Mutations in a minibinder against a Cellulomonas helicase domain protein

The target is the UvrD-like helicase C-terminal domain-containing protein from Cellulomonas sp. Leaf395.

Target sequence: MRILDVPYERAIGEADDMVDTLLEEGWLPGQIALLATGSRHQLQVELVDGAGHDGYWDGFFAGEEVFWAHVLGFKGLERTVVILAVNGFREIERARTLLYTGLSRARVLLVVVGPRAEIERIGGDGVRKRLERAQVV

Starting binder sequence: SAELERRFDELLARLLSLDDEYEAIFDEYEALPDEDSPEAKALRAQLREIKARMEVLFKQMDAVWEEMDAQ

This is the structural model for those sequences.
């Protein structure tokens, strides 16, 4: 696990830069998912608008491209590498559930991008202990 | 381990089911015209009970993570 401590408003941009870093480390695009907790990533919006809902999901199942999703749209799924962009929460009463969902989607490598103090406050002691084991980036 | 990962995923599936139930009951509560009615009070009690059940699942998931970390 890696943690990049940035404010909510920088989480998506820093998560995008992390995709490039992971590709340079030798991870394949089809191994990577970028998950947002708040507003959808712009590339997800563009893919749905351009290719429709079915075309967007065909891209996931093809396994050849980086996948952009909201955490709730990714429940029951996983990828080798997950970048969890904690870019806020639409509903605070669901925030803890979104964190536990997002924190469990990676098979091999999880990169958490967002405000560490807020993530620990919302997630509680279990999330705090998980983040204490993370490599600070 | 694969067993601990399956146990975590099982607990998470139960948590997500409770979250869906919470949303459905909350929507019913929000549709009521009088928040002080006996019906509104009963729905709020159900919402509190669901959150208490979710809290139990969070503690169980935390314990699974601690066990994974001890491996």
């Amino acid at each position: 696990m890696r943690i990049l401590d940035v404010p909510y408003e920088r989480a998506i941009g820093e998560a995008d830069d992390m995709v490039d870093t992971l590709l340079e480390e030798g991870w394949l695009p089809g191994q990577i998912a970028l998950l947002a907790t708040g507003s959808r990533h712009q590339l997800q919006v563009e893919l749905v608008d351009g290719a429709g809902h079915d075309g967007y999901w065909d891209g996931f199942f093809a396994g050849e491209e980086v996948f952009w999703a909201h955490v709730l749209g990714f429940k029951g799924l996983e990828r080798t590498v997950v970048i969890l962009a904690v870019n806020g929460f639409r509903e605070i009463e669901r925030a803890r559930t979104l964190l536990y969902t997002g924190l469990s989607r990676a098979r091999v490598l999880l990169v958490v991008v967002g405000p560490r103090a807020e993530i620990e406050r919302i997630g509680g002691d279990g999330v705090r202990k998980r983040l204490e084991r993370a490599q600070v980036v | 381990s694969a067993e601990l990962e399956r146990r975590f995923d099982e607990l998470l599936a139960r948590l997500l089911s409770l979250d869906d139930e919470y949303e459905a009951i909350f929507d019913e509560y929000e549709a009521l015209p009088d928040e002080d009615s006996p019906e509104a009070k009963a729905l709020r009690a159900q919402l509190r009970e669901i959150k208490a059940r979710m809290e139990v699942l969070f503690k169980q998931m935390d314990a699974v993570w601690e066990e994974m970390d001890a491996q």

Structures and binding outcomes alike are computer predictions, and none is a measurement.

The first variant carries F58I. In the binder's second helix, F58 rests against target R96, T97 and Y100. With this mutation, predicted binding appears greatly diminished, and the binder has no reliable placement on the target. A smaller, branched isoleucine probably cannot cover the surface that the flat aromatic ring spans. The starting design remains the parent sequence, on which the next variant is built.

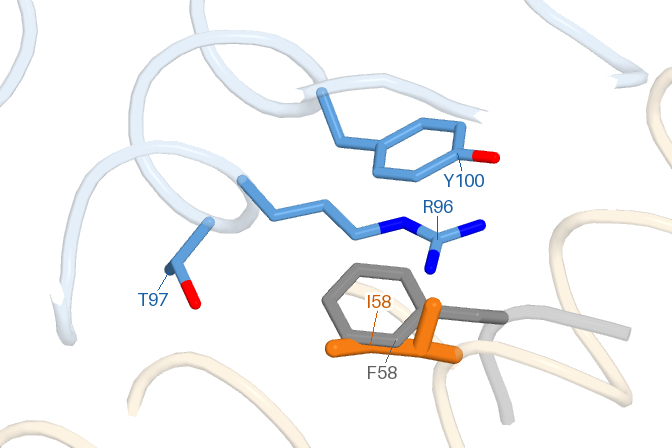
F58I beside target R96, T97 and Y100, with the old side chain in gray, the new one in orange and target residues in blue. Here and below, any dashes link polar atoms that lie close in one sampled model; only those that persist from model to model count as bonds in the text.

D69K reverses the charge of a residue near the binder's C terminus that forms salt bridges with target R130 and R133. Relative to the parent sequence, this variant is expected to bind far worse. Its position on the target is uncertain, but a lysine would presumably forfeit both bridges and repel the arginines.

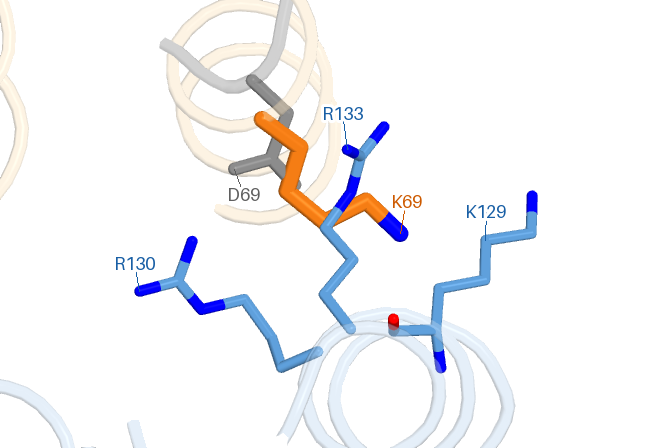
D69K laid onto the earlier design's pose, with target K129, R130 and R133.

E23D shortens an acidic side chain in the binder's first helix that pairs with target R94 and lies near the like charge of target E91. According to the prediction, the variant binds worse than the parent sequence. The aspartate keeps the salt bridge, leans against R94 and is no longer close to E91, so the contacts do not explain the loss.

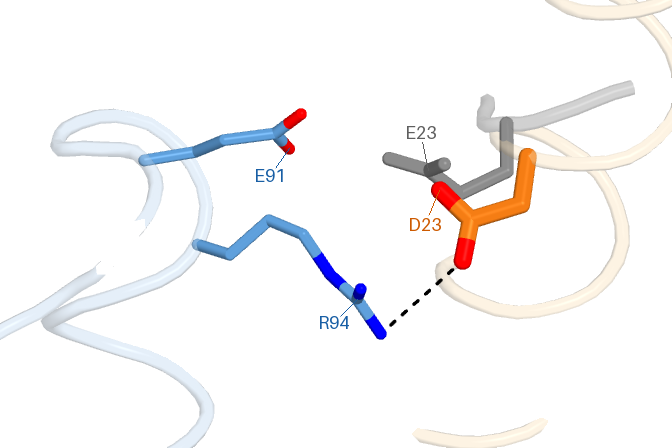
E23D with target E91 and R94.

E55Q removes the charge from a second-helix residue that forms a salt bridge with target R96. Following this mutation, the modelled complex shows essentially unchanged binding. The glutamine hydrogen bonds to the same arginine, which suggests that a neutral polar partner is enough here. The parent sequence keeps E55.

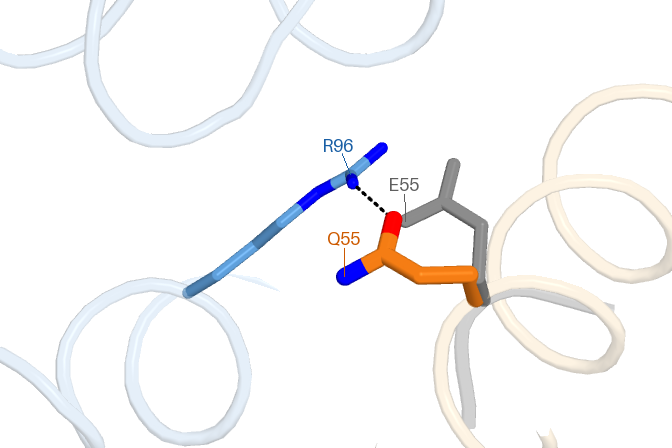
E55Q with target R96.

D69V puts a small hydrophobic residue in place of the aspartate that bridges target R130 and R133. The mutation is predicted to strongly disfavor complex formation, and no dependable bound arrangement emerges. Since neutral valine and positive lysine both fare badly, the missing carboxylate is a likelier common cause than repulsion alone.

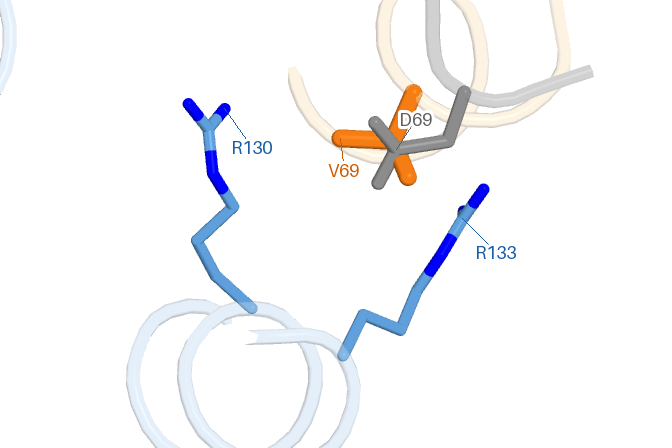
D69V with target R130 and R133.

L16Y enlarges a residue in the middle of the first helix, where leucine touches target K75. In this binder, the mutation boosts predicted binding. The tyrosine retains K75, reaches target L72 and T97, and hydrogen bonds to target T101. Broader packing with a polar anchor plausibly accounts for the gain.

Other contacts shift too. Binder F8 now meets target Y100, while binder D19 trades its salt bridge with target R94 and its packing against T97 for a hydrogen bond to T97. Binder W65 loses contact with target G126, and binder E5 comes near the like charge of target E78. L16Y is carried forward into the parent sequence.

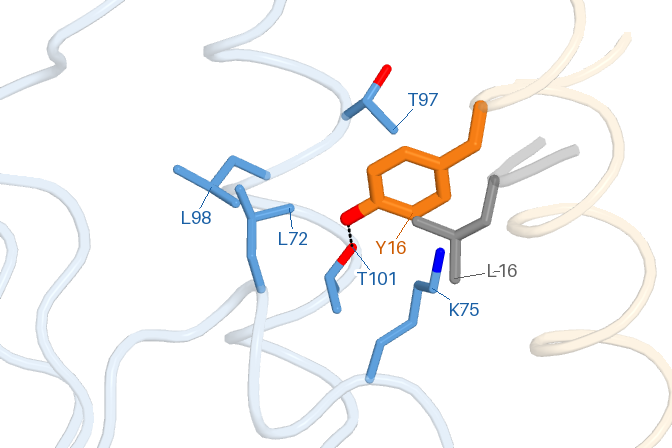
L16Y with target L72, K75, T97, L98 and T101.

K41R exchanges one basic residue for another at a second-helix position with no lasting contact to the target. Relative to the parent sequence, the variant is expected to bind about the same. The arginine does not engage the target either, which probably explains the indifference, and K41 stays.

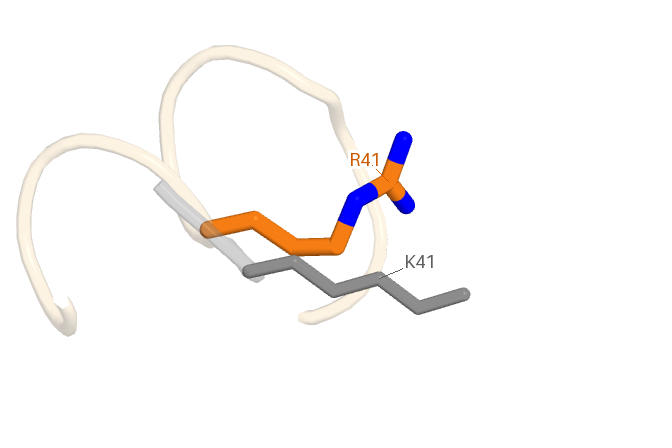
K41R, with no target residue near enough to be drawn.

L12Y introduces a tyrosine one helical turn from binder Y16, replacing a leucine that sits against target Y100 and T101. According to the prediction, this variant binds far worse than the parent sequence. The new ring touches target K75 and T101 and hydrogen bonds to T101, but gives up Y100. Binder F8 also loses Y100, and binder D19 loses its hydrogen bond to target T97. Salt bridges return from binder D19 to target R94 and from binder E66 to target K129, apparently without compensating. Tyrosine may be too bulky to sit as the leucine does.

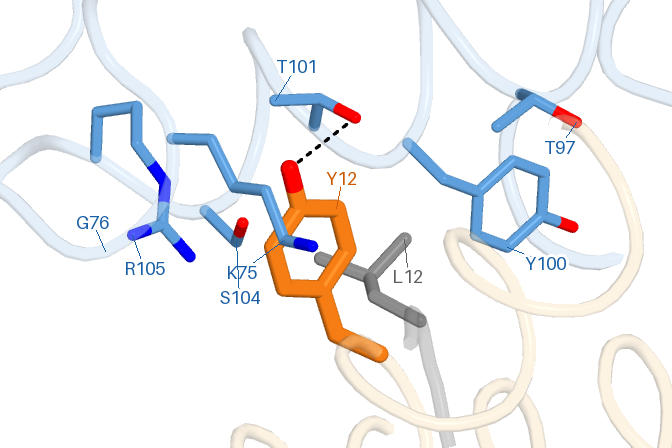
L12Y with target residues including K75, Y100, T101 and S104.

M54K places a positive charge in the second helix, where methionine only grazes target T97. Following this mutation, the modelled complex shows improved binding. The lysine hydrogen bonds to the backbone of target E93, while binder K51 loses a salt bridge with that same residue. A long side chain ending in a hydrogen bond donor seems to make better use of this position than methionine does. The parent sequence now carries L16Y+M54K.

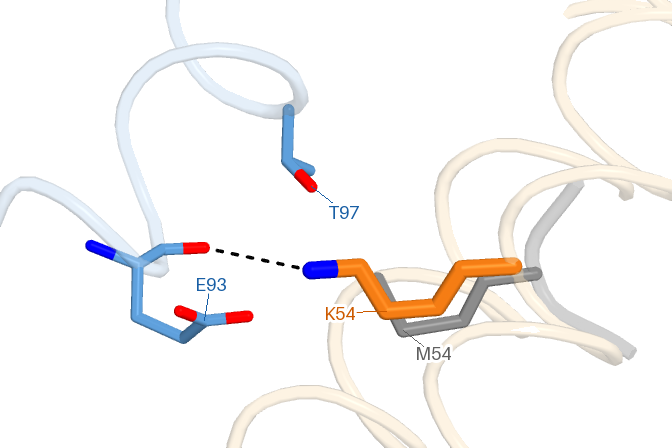
M54K with target E93 and T97.

D20N neutralizes a first-helix aspartate that forms a salt bridge with target R94 in the current parent sequence. The mutation is predicted to leave complex formation largely unaffected. Asparagine hydrogen bonds to R94 instead, perhaps sufficing because binder E23 still offers that arginine a negative charge. The change is not adopted.

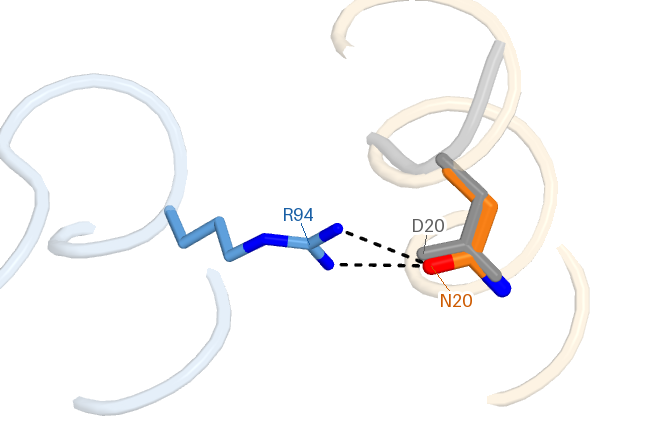
D20N with target R94.

Y16F removes the hydroxyl from the binder tyrosine that hydrogen bonds to target T101 and lies against L72, K75 and T97. In this binder, the mutation sharply reduces predicted binding. Phenylalanine keeps the same packing partners and lacks only the hydrogen bond. The comparison points to the bond with T101 as a major part of what tyrosine contributes, and Y16 stays.

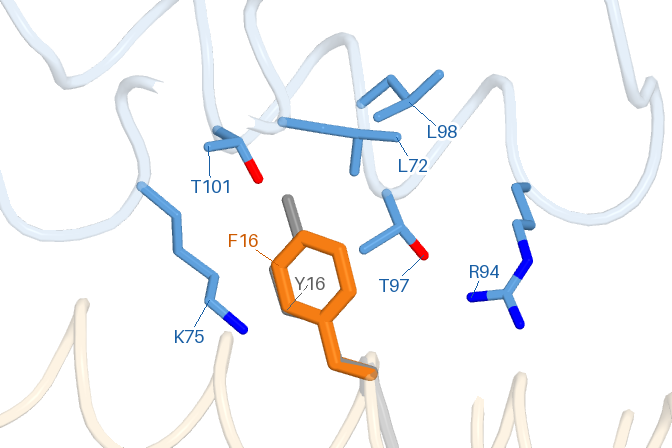
Y16F with target residues including L72, K75, T97 and T101.

D62R replaces a second-helix aspartate that hydrogen bonds to target Y100 and touches target G126. In the presence of the arginine, predicted binding appears diminished. The G126 contact survives and binder L15 settles against target T97, but the hydrogen bond is gone and the new positive charge lies near target R96. Either the lost bond or the repulsion could be responsible.

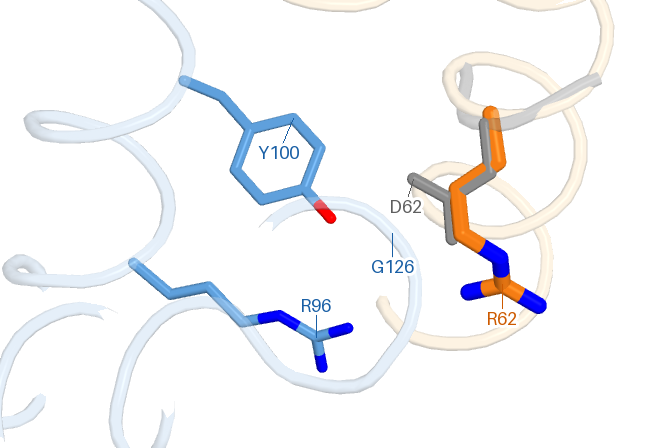
D62R with target R96, Y100 and G126.

L12Y is tried again, now with K54 in the binder, and the leucine it replaces still contacts target Y100 and T101. Relative to the parent sequence, the variant is expected to bind far worse. This time the tyrosine lies against target Y100, T101 and S104, and hydrogen bonds to S104 and the Y100 backbone. These added contacts do not explain the drop. Large losses in both backgrounds suggest that the site accommodates a big polar ring poorly, whichever partners it finds.

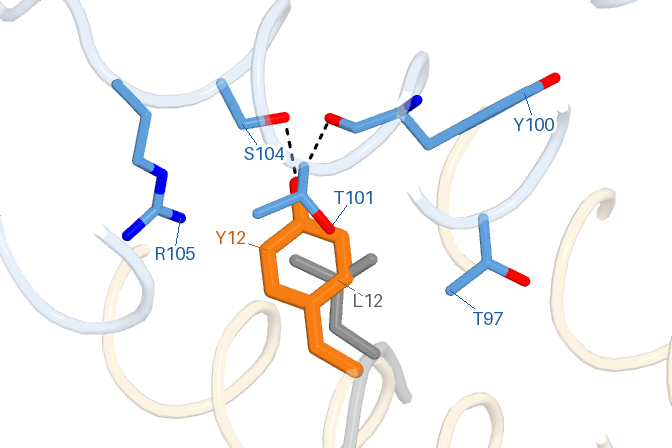
L12Y with target T97, Y100, T101, S104 and R105.

L15G strips the side chain from a first-helix residue that only brushes target T97. According to the prediction, the variant binds much as the parent sequence does. Glycine remains at the margin of T97, and binder F8 loses its contact with target Y100. The leucine seems to add little to the interface, although glycine generally makes a helix less stable. L15 is retained.

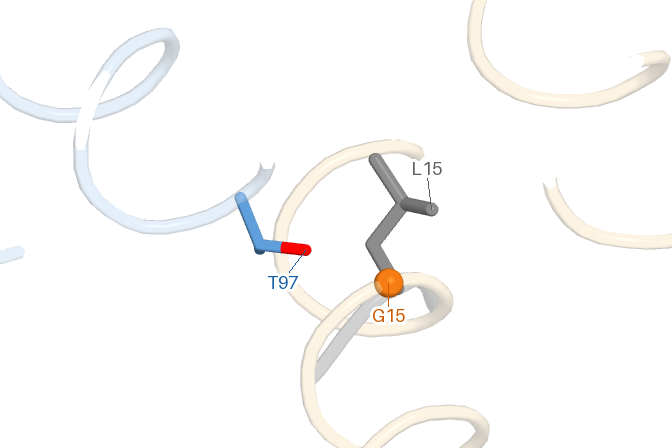
L15G with target T97.

F58N substitutes a small polar amide for the ring that covers target R96, T97 and Y100. Following this mutation, the modelled complex shows severely impaired binding, and the binder cannot be placed with confidence. Hydrophobic isoleucine and polar asparagine both fall well short, so the size and shape of the ring are probably what this patch needs.

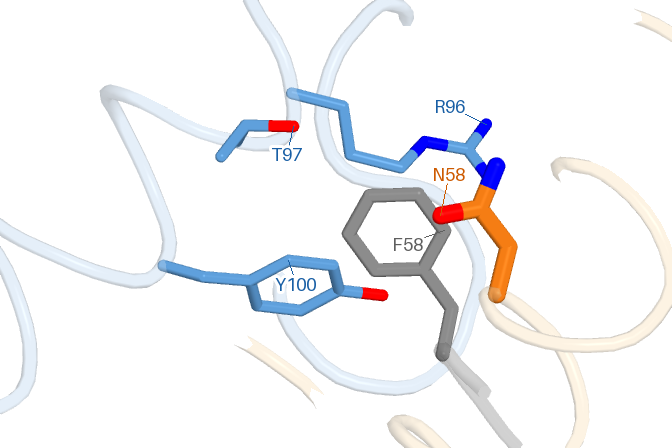
F58N with target R96, T97 and Y100.

D19Q lengthens and neutralizes a first-helix residue that rests against target R94 and hydrogen bonds to target T97. The mutation is predicted to strongly disfavor complex formation. Glutamine still touches R94 but loses the bond to T97, while binder D62 gains packing with target Y100 and binder E66 pairs with target K129. The short carboxylate probably suits this spot between a hydroxyl and an arginine, though the variant does not separate length from charge.

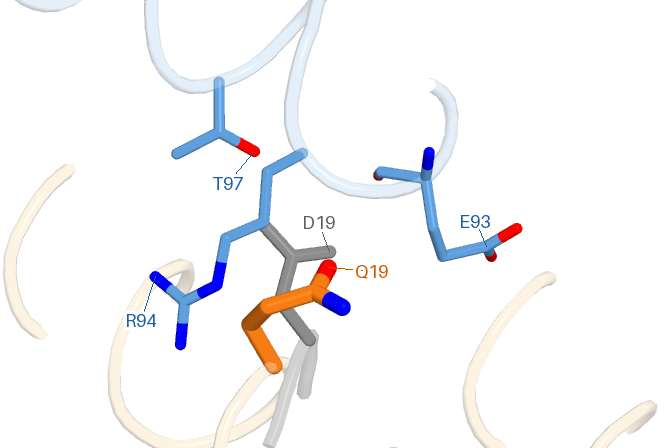
D19Q with target E93, R94 and T97.

L12T puts a smaller, polar residue in place of the leucine against target Y100 and T101. In this binder, the mutation reduces predicted binding. Threonine keeps T101 but no longer reaches Y100, although binder L15 gains contact with target T97 and binder D62 with target Y100. Taken with the tyrosine variants, this suggests that position 12 prefers a medium-sized hydrophobic side chain.

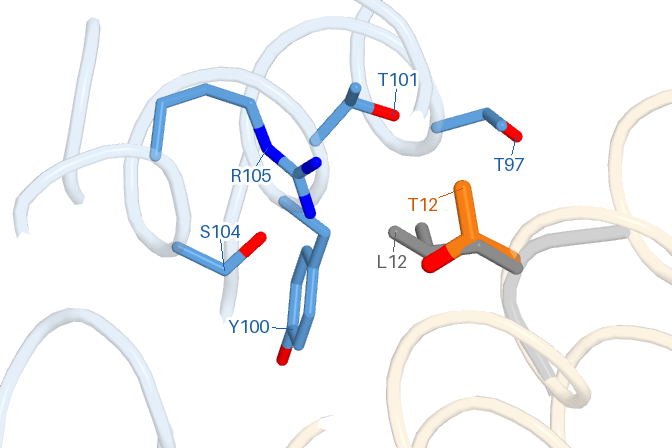
L12T with target T97, Y100, T101, S104 and R105.

The best design overall is L16Y+M54K. It is predicted to bind far better than the starting design, and its interface is modelled with confidence.

Final binder sequence: SAELERRFDELLARLYSLDDEYEAIFDEYEALPDEDSPEAKALRAQLREIKARKEVLFKQMDAVWEEMDAQ

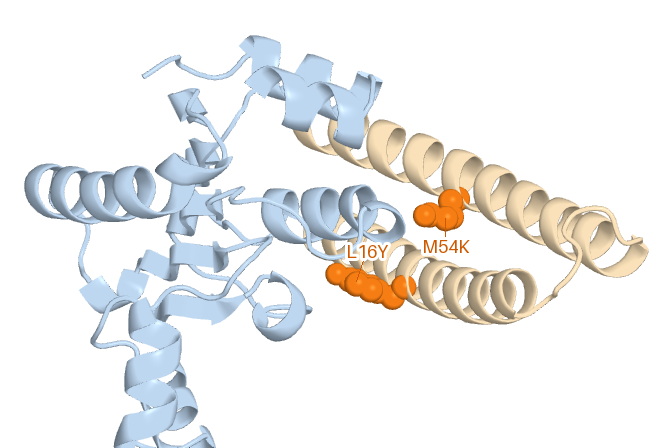
The whole final complex, with the target in pale blue, the binder in pale orange and the side chains changed by L16Y+M54K as orange spheres.

The predictions favor a binder whose two helices cover target T97, Y100 and T101 with closely fitted side chains. That means phenylalanine at binder position 58, leucine at 12 and tyrosine at 16, where the hydroxyl reaches target T101. Beside this core, they favor aspartate at binder position 19 to hydrogen bond with target T97, and lysine at 54 to reach the backbone of target E93. Binder F8, M61 and W65 also surround target Y100, and binder D9 pairs with target R105, but no variant tests these positions.

Around the core, the target presents several arginines, and the predictions favor acidic or polar partners for them. Aspartate is strongly preferred at binder position 69, opposite target R130 and R133. Glutamate does better than aspartate at binder position 23, and aspartate better than arginine at 62. Binder positions 20 and 55 each accept a neutral amide that keeps a hydrogen bond, while 15 and 41 tolerate the changes tried. The changes to avoid in the binder, on these predictions, are a smaller nonaromatic residue at 58, tyrosine or threonine at 12, loss of the hydroxyl at 16, glutamine at 19, loss of the acid at 69 and a positive charge at 62.